Nanobody design against a YbaB/EbfC family protein

A tyrosine on one of the target's helices lies at the heart of this site, among aliphatic side chains and charged neighbours. The target is a YbaB/EbfC DNA-binding family protein from Micromonosporaceae, and the binder is a nanobody of 126 residues.

Target sequence: MTGPIEQFRTELEASPISGRSPDGWVQVGRDRHGEISVRIEPGAFRSLSHRQLTDEIRGALTAAVADYSRISDRLFQRWGGAW

Starting nanobody: QVQLQESGGGLVQAGGSLRLSCAASGSTSSILIMGWYRQAPGKEREFVAGIPRGGSTFYADSVKGRFTISRDNAKNTVYLQMNSLKPEDTAVYYCAVLAVNIANIFGGSSGLEDYWGQGTQVTVSS

This is the structural model for those sequences.
């Protein structure tokens, strides 16, 4: 634990991330301790087809990756190109 | 999984220029950072330049002002424009990518994975 390179990866890995589906039916997250959360809004199974729910789950996961990407952009500016 | 293909290497006289390209395929929406490393014979692989999705760049001191990294997110391709080349720039240049594996993030790990190209030779003659 020492130089900017290790700080970049350490801070990125410890950053909370989350993603919300486009229509808001699904939210996923991982906190700073690595604990996973998934929330599916009440009524999703009544309101959505299987395909629509699958698309919402995929959308939430895609948003979480986008969140991680945004965090890495910020940390890269701070710690340089060390990953 | 992410696959990387470098191109653009070759032989050039000192003071000349080359442009390297690296195209990523596969699970490319998960790519966070793209960049370049190089390895000269008998030396350790060293960082050259990196560019995250947001576009801010970082360079090794030995190439600042001479090399320019850029990225086309739509094509998942990273470029390295190398100007004012010196014999000491002679090396195998490797495309490198930091990516996220979503299944691993929500399966109890950081999800970060490194991917490497096979390398392209750049030779700068005196």
């Amino acid at each position: 634990m020492t130089g900017p390179i290790e700080q970049f990866r350490t801070e990125l890995e410890a950053s909370p991330i989350s993603g919300r589906s486009p229509d808001g039916w699904v939210q996923v997250g991982r906190d700073r301790h690595g604990e996973i959360s998934v929330r599916i809004e009440p009524g999703a199974f009544r309101s959505l087809s299987h395909r629509q729910l699958t698309d919402e789950i995929r959308g939430a996961l895609t948003a979480a990756v986008a969140d991680y990407s945004r965090i890495s952009d910020r940390l890269f500016q701070r710690w340089g190109g060390a990953w | 999984q992410v696959q990387l293909q470098e191109s653009g290497g070759g032989l050039v006289q000192a003071g000349g220029s080359l442009r390297l390209s690296c195209a990523a395929s596969g699970s490319t929406s998960s790519i966070l950072i793209m960049g370049w490393y190089r390895q000269a014979p008998g030396k350790e692989r060293e960082f050259v330049a990196g560019i995250p999705r947001g576009g801010s760049t970082f360079y090794a001191d030995s190439v600042k002002g001479r090399f320019t990294i850029s990225r086309d997110n739509a094509k998942n391709t990273v470029y390295l424009q190398m100007n004012s080349l010196k014999p000491e720039d002679t090396a195998v240049y490797y495309c490198a990518v930091l990516a996220v594996n979503i299944a691993n993030i929500f399966g109890g790990s950081s999800g970060l994975e490194d991917y490497w190209g096979q390398g392209t030779q750049v030779t700068v003659s005196s």

All structures and outcomes here are computed predictions, and none has been checked by experiment. Numbering is sequential along each chain and follows no antibody scheme.

At the start, the binder's CDR3 surrounds that tyrosine, Tyr68, while its CDR2 and nearby framework face target Phe76 and Trp83. Each mutant is made from, and compared with, the best design so far, called the incumbent.

F58A, in CDR2, comes out ahead in the prediction and becomes the incumbent. The phenylalanine lies against target Phe76, Gly80 and Gly81, and the alanine exchanges Gly81 for Trp83. That tryptophan also leaves binder Ile33, Tyr37 and Leu98, which suggests that removing the ring lets it settle in a new place.

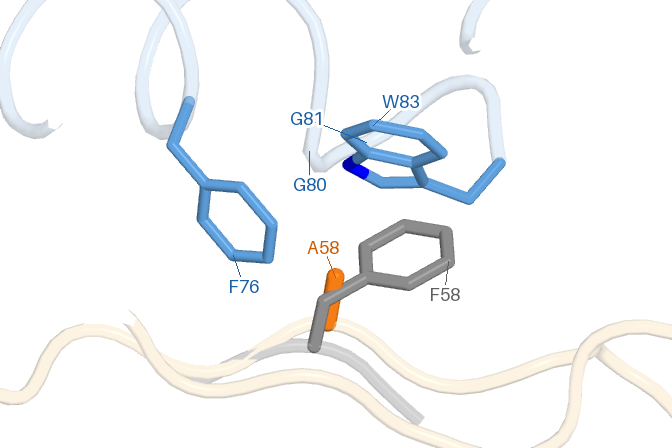
F58A, with the old side chain in gray, the new one in orange, and target Phe76, Gly80, Gly81 and Trp83 in blue. These views use one predicted model apiece and draw its polar contacts as dashes; the text follows the consensus of the predictions, so the two can differ.

P52Q, also in CDR2, comes out behind and is dropped. Glutamine keeps the proline's contacts with target Asp73 and Phe76 and adds hydrogen bonds to Ser72 and the Ser69 backbone. Binder Ser56 gains hydrogen bonds too, while the Gly54 backbone loses its bond to target Asp73. The new polar contacts may not repay the cost of shedding water and losing proline's rigidity.

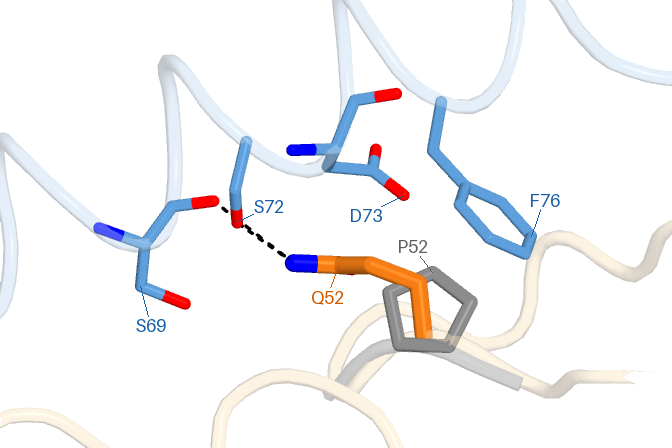
P52Q beside target Ser69, Ser72, Asp73 and Phe76.

S29D, in CDR1, finishes level with the incumbent and is not kept. Serine and aspartate alike only graze target Val65, so the interface hardly changes.

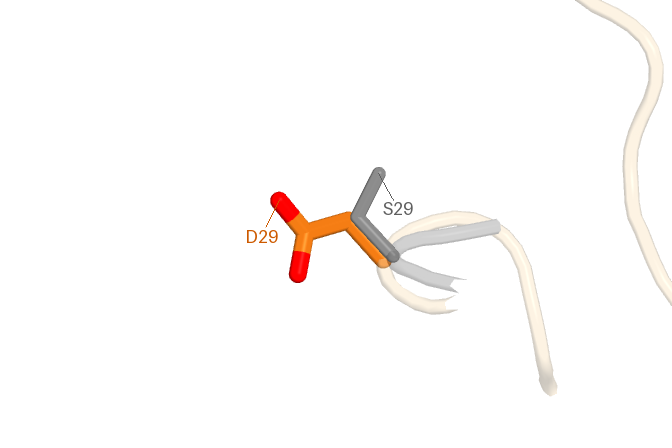
S29D, with no target residue near enough to be drawn.

R53S+I105V+D114L, spanning CDR2 and CDR3, comes out ahead, and all three mutations carry forward. Ser53 hydrogen-bonds to target Ser69, which the arginine only brushes. Val105 stays on target Tyr68 but lets go of Ile17. Leu114 trades a salt bridge with target Arg9 for packing against Ile5 and Glu6. Arg9 now meets binder Leu98 and the Leu112 backbone, and binder Ser110 gains a hydrogen bond to target Glu13. A closer fit along the target's first helix may explain the gain, but no single mutation can be credited.

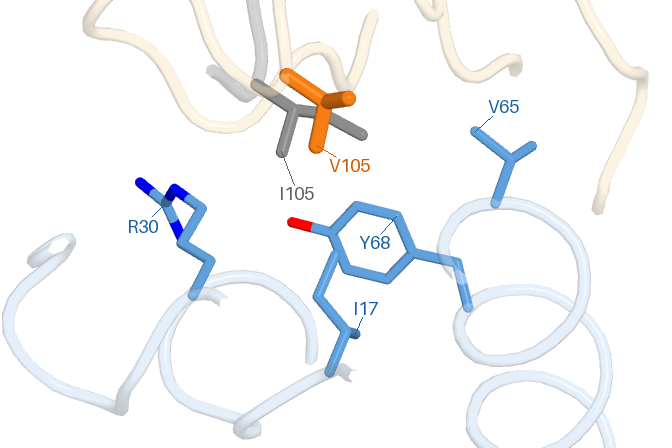
I105V with target Ile17, Arg30, Val65 and Tyr68.

With I102G, in CDR3, the prediction is about unchanged and the incumbent stays. Isoleucine rests on target Leu61 and Val65, whereas glycine scarcely reaches Val65. Binder Val100 and Val105 take up contact with Val65, and binder Trp116 with target Ile5, perhaps offsetting the loss.

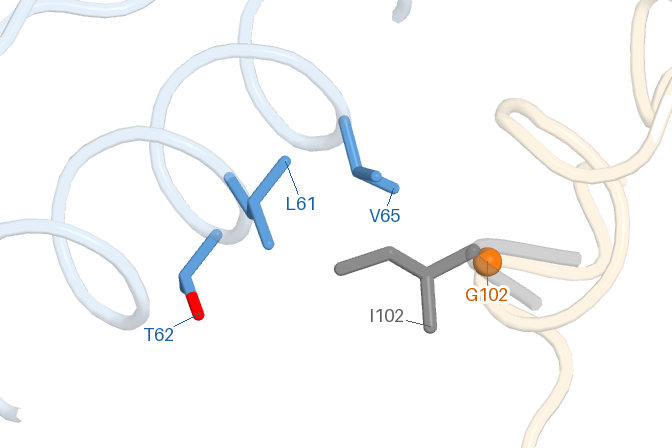
I102G near target Leu61, Thr62 and Val65.

L112I, further along CDR3, ties with the incumbent and is set aside. Both isomers touch target Arg9, Leu12, Glu13 and Tyr68 and make a backbone hydrogen bond to Arg9. The altered branching seems tolerated, although binder Ser53 and Ser110 each lose a hydrogen bond.

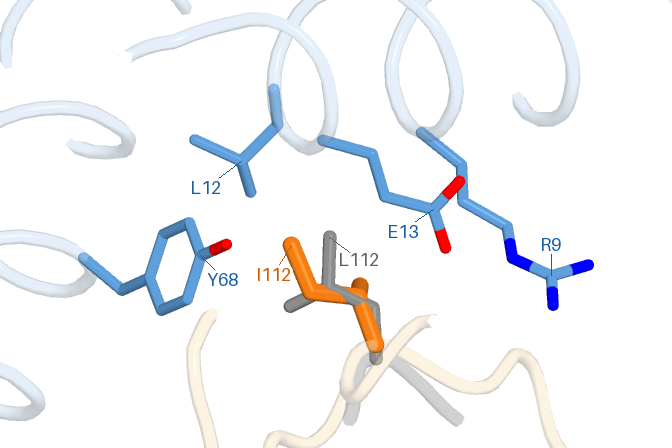
L112I among target Arg9, Leu12, Glu13 and Tyr68.

S29D, tried on the present incumbent, comes out ahead and is kept. Here the serine has no stable partner, while aspartate sits against target Val65. Binder Val105 also moves from target Tyr68 to Arg30. A carboxylate beside a valine offers no obvious chemical reason for the gain, but the earlier tie shows that a mutation's effect can depend on the surrounding sequence.

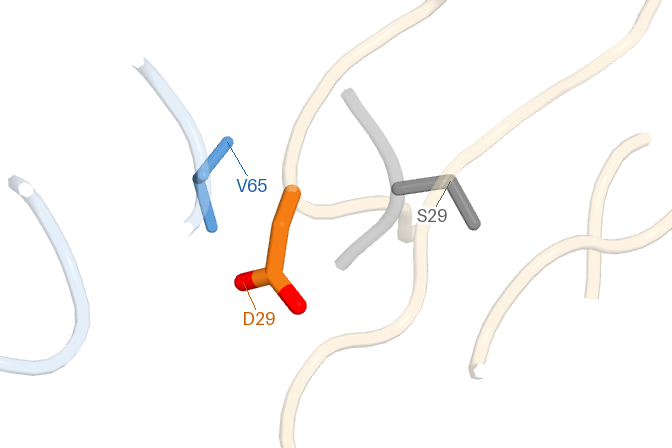
S29D next to target Val65.

L32H+I102W+V105Y, in CDR1 and CDR3, falls behind in the prediction and is discarded. His32 adds contact with target Tyr68 and a hydrogen bond to Ser72, and Trp102 reaches Tyr68 as well as Val65. Tyr105 leaves target Ile36 for Ile17 and Tyr68, and its backbone bonds to Arg30. The pose shifts, however, and binder Asp29, Pro52 and Ser53 lose contacts. The new rings may crowd Tyr68, though their effects cannot be separated.

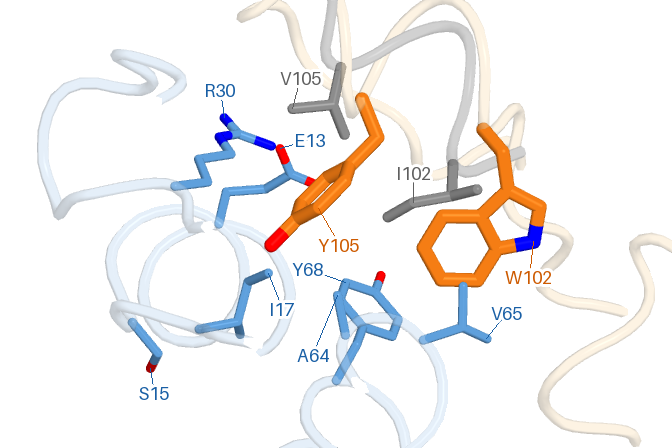
V105Y and I102W with target residues including Ile17, Arg30, Val65 and Tyr68.

G50F, in CDR2, puts the mutant ahead, making it the incumbent. Glycine barely reaches target Phe76, whereas phenylalanine packs against Ile5, Phe76 and Trp83. The ring probably fills a hydrophobic gap beside the target's aromatic residues. The gain comes despite the loss of the hydrogen bond from binder Ser53 to target Ser69.

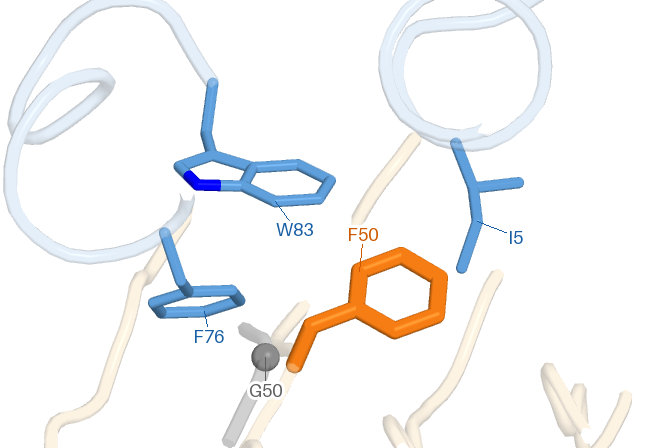
G50F with target Ile5, Phe76 and Trp83.

I102G, repeated in this background, comes out behind, so isoleucine stays. By now it covers target Leu61, Ala64, Val65 and Tyr68, while glycine again only skims Val65. Binder Val100 also loses Val65, and Val105 leaves target Arg30 and Ile36. Compared with the earlier tie, there appears to be more packing to lose and less compensation from neighbours.

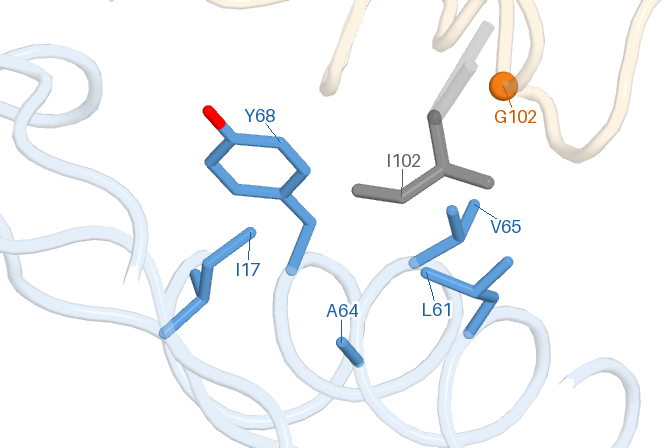
I102G with target Ile17, Leu61, Ala64, Val65 and Tyr68.

S110G, in CDR3, lands far behind and is rejected. The backbone hydrogen bond to target Tyr68 survives, but the serine's hydrogen bond and packing with Glu13 disappear. Farther away, binder Ile33 and Tyr37 lose target Ile5 and Pro4, respectively. The hydroxyl plausibly anchors the loop to the carboxylate, and glycine's flexibility may add to the cost.

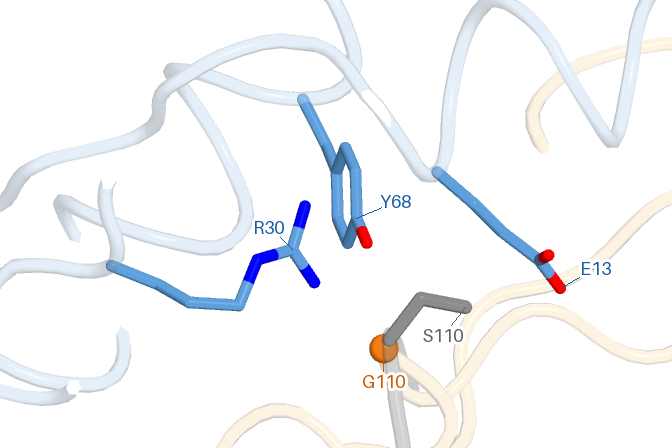
S110G beside target Glu13, Arg30 and Tyr68.

The prediction places L112Y behind the incumbent, which keeps its leucine. Tyrosine retains the backbone bond to target Arg9 and the contacts with Leu12, Glu13 and Tyr68. Elsewhere in CDR3, Val100 loses target Val65, and Ile102 loses target Leu61 and Ala64. Since isoleucine is tolerated at position 112, the bulkier ring may be displacing the rest of the loop.

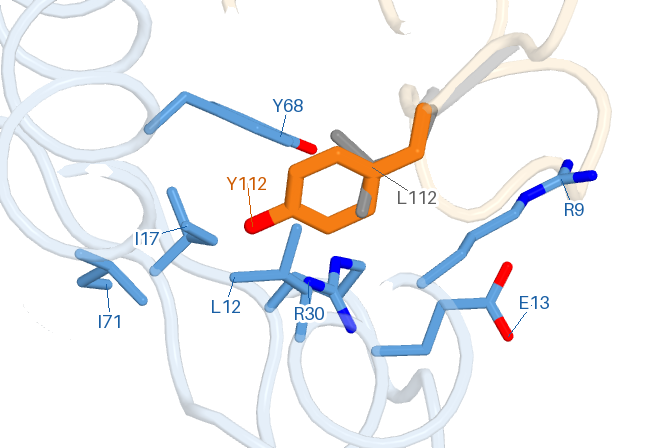
L112Y among target residues including Arg9, Leu12, Glu13 and Tyr68.

I33R+V100F+L112Y, in CDR1 and CDR3, comes out far behind and is dropped. The mutant cannot be placed reliably on the target, so its contacts are unknown. In the incumbent, Ile33 sits on target Ile5, Phe8 and Phe76, and Val100 and Leu112 both touch target Tyr68. Burying a charge while adding rings could disrupt both patches, but only L112Y has been tried alone.

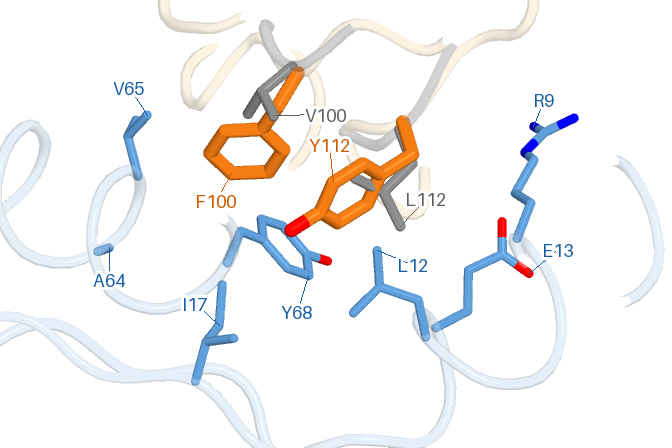
L112Y and V100F, with the mutant laid onto the earlier design's pose, near target residues including Leu12, Glu13, Val65 and Tyr68.

L98K, at the base of CDR3, also ends far behind and is not kept. Leucine lies against target Phe8 and Arg9, whereas lysine only grazes Trp83 in a shifted pose. Binder Asp29, Leu32 and Ile33 all lose contacts. A positive charge is probably unwelcome between a phenyl ring and an arginine.

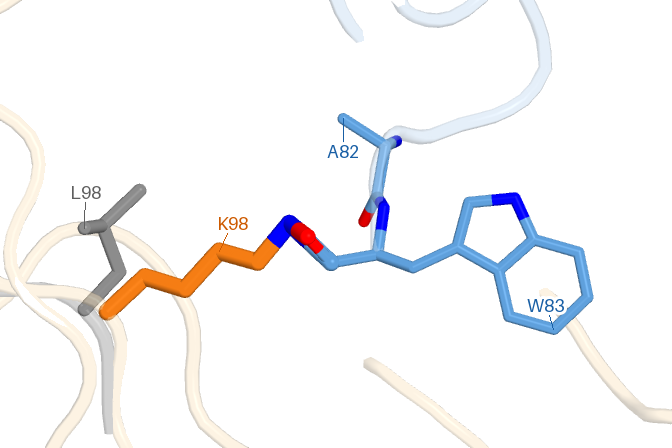
L98K, with the old binder laid onto the new pose, near target Ala82 and Trp83.

V105I, which restores the starting CDR3 residue, comes out level, and valine is retained. Either side chain rests on target Arg30 and Ile36. This hints that I105V contributes little to the earlier triple mutant's gain, although the background has since changed.

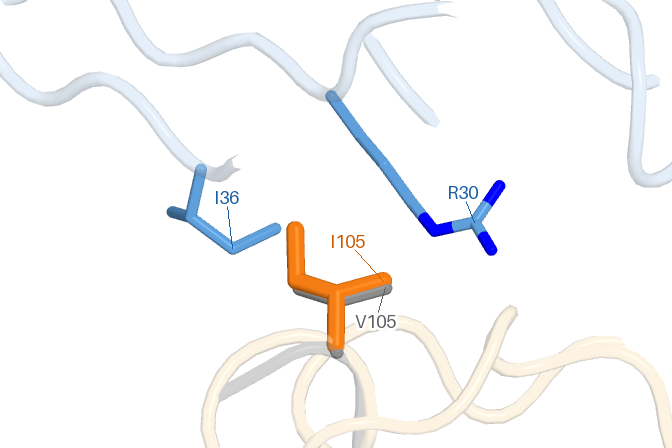
V105I beside target Arg30 and Ile36.

L98S leaves the mutant far behind in the prediction, and the incumbent stands. Serine gives up the leucine's packing with target Phe8 and Arg9 and merely brushes Ile5, while binder Asp29, Ile33 and Tyr37 lose contacts. Because a small neutral residue and a long charged one both fare badly, loss of leucine's hydrophobic packing is a likelier common cause than charge alone.

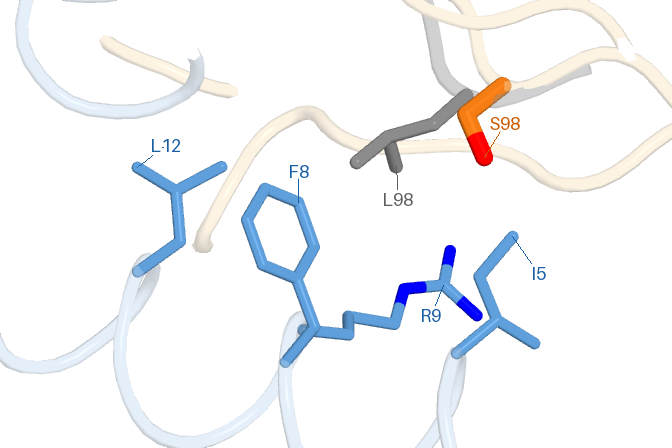
L98S with target Ile5, Phe8, Arg9 and Leu12.

The best design overall is S29D+G50F+R53S+F58A+I105V+D114L. It comes out far ahead of the starting nanobody, and its interface is predicted with confidence.

Final nanobody: QVQLQESGGGLVQAGGSLRLSCAASGSTDSILIMGWYRQAPGKEREFVAFIPSGGSTAYADSVKGRFTISRDNAKNTVYLQMNSLKPEDTAVYYCAVLAVNIANVFGGSSGLELYWGQGTQVTVSS

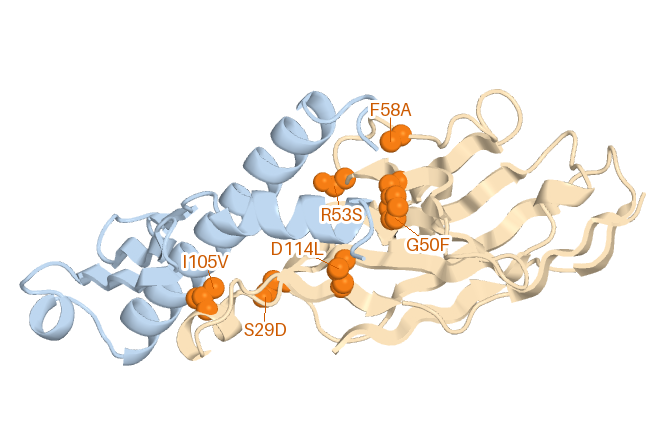
The whole final complex, with the target in pale blue, the binder in pale orange and the side chains that differ from the start as orange spheres.

Against this target, the predictions favor a largely hydrophobic interface with a well-placed polar anchor. In the binder's CDR3, they favor Leu98 against target Phe8 and Arg9, Ser110 bonded to target Glu13, and leucine or isoleucine at 112 against target Leu12 and Tyr68. Binder Val100 and Ile102 cover the helix around target Val65, and either valine or isoleucine suits position 105, beside binder Phe106. Binder Leu114, introduced only in combination, lies along the target's first helix, and Asp29 helps in one background only. Around target Phe76 and Trp83, the predictions favor a binder with an aromatic ring at 50, a small residue at 58 and proline at 52, alongside the original Ile33 and Phe47.

For predicted binding, the changes to avoid are polar or charged residues at binder position 98, glycine at 110, glutamine at 52, glycine at 102 once that side chain is broadly packed, and extra bulky rings around target Tyr68. Additional hydrogen bonds do not by themselves put a design ahead.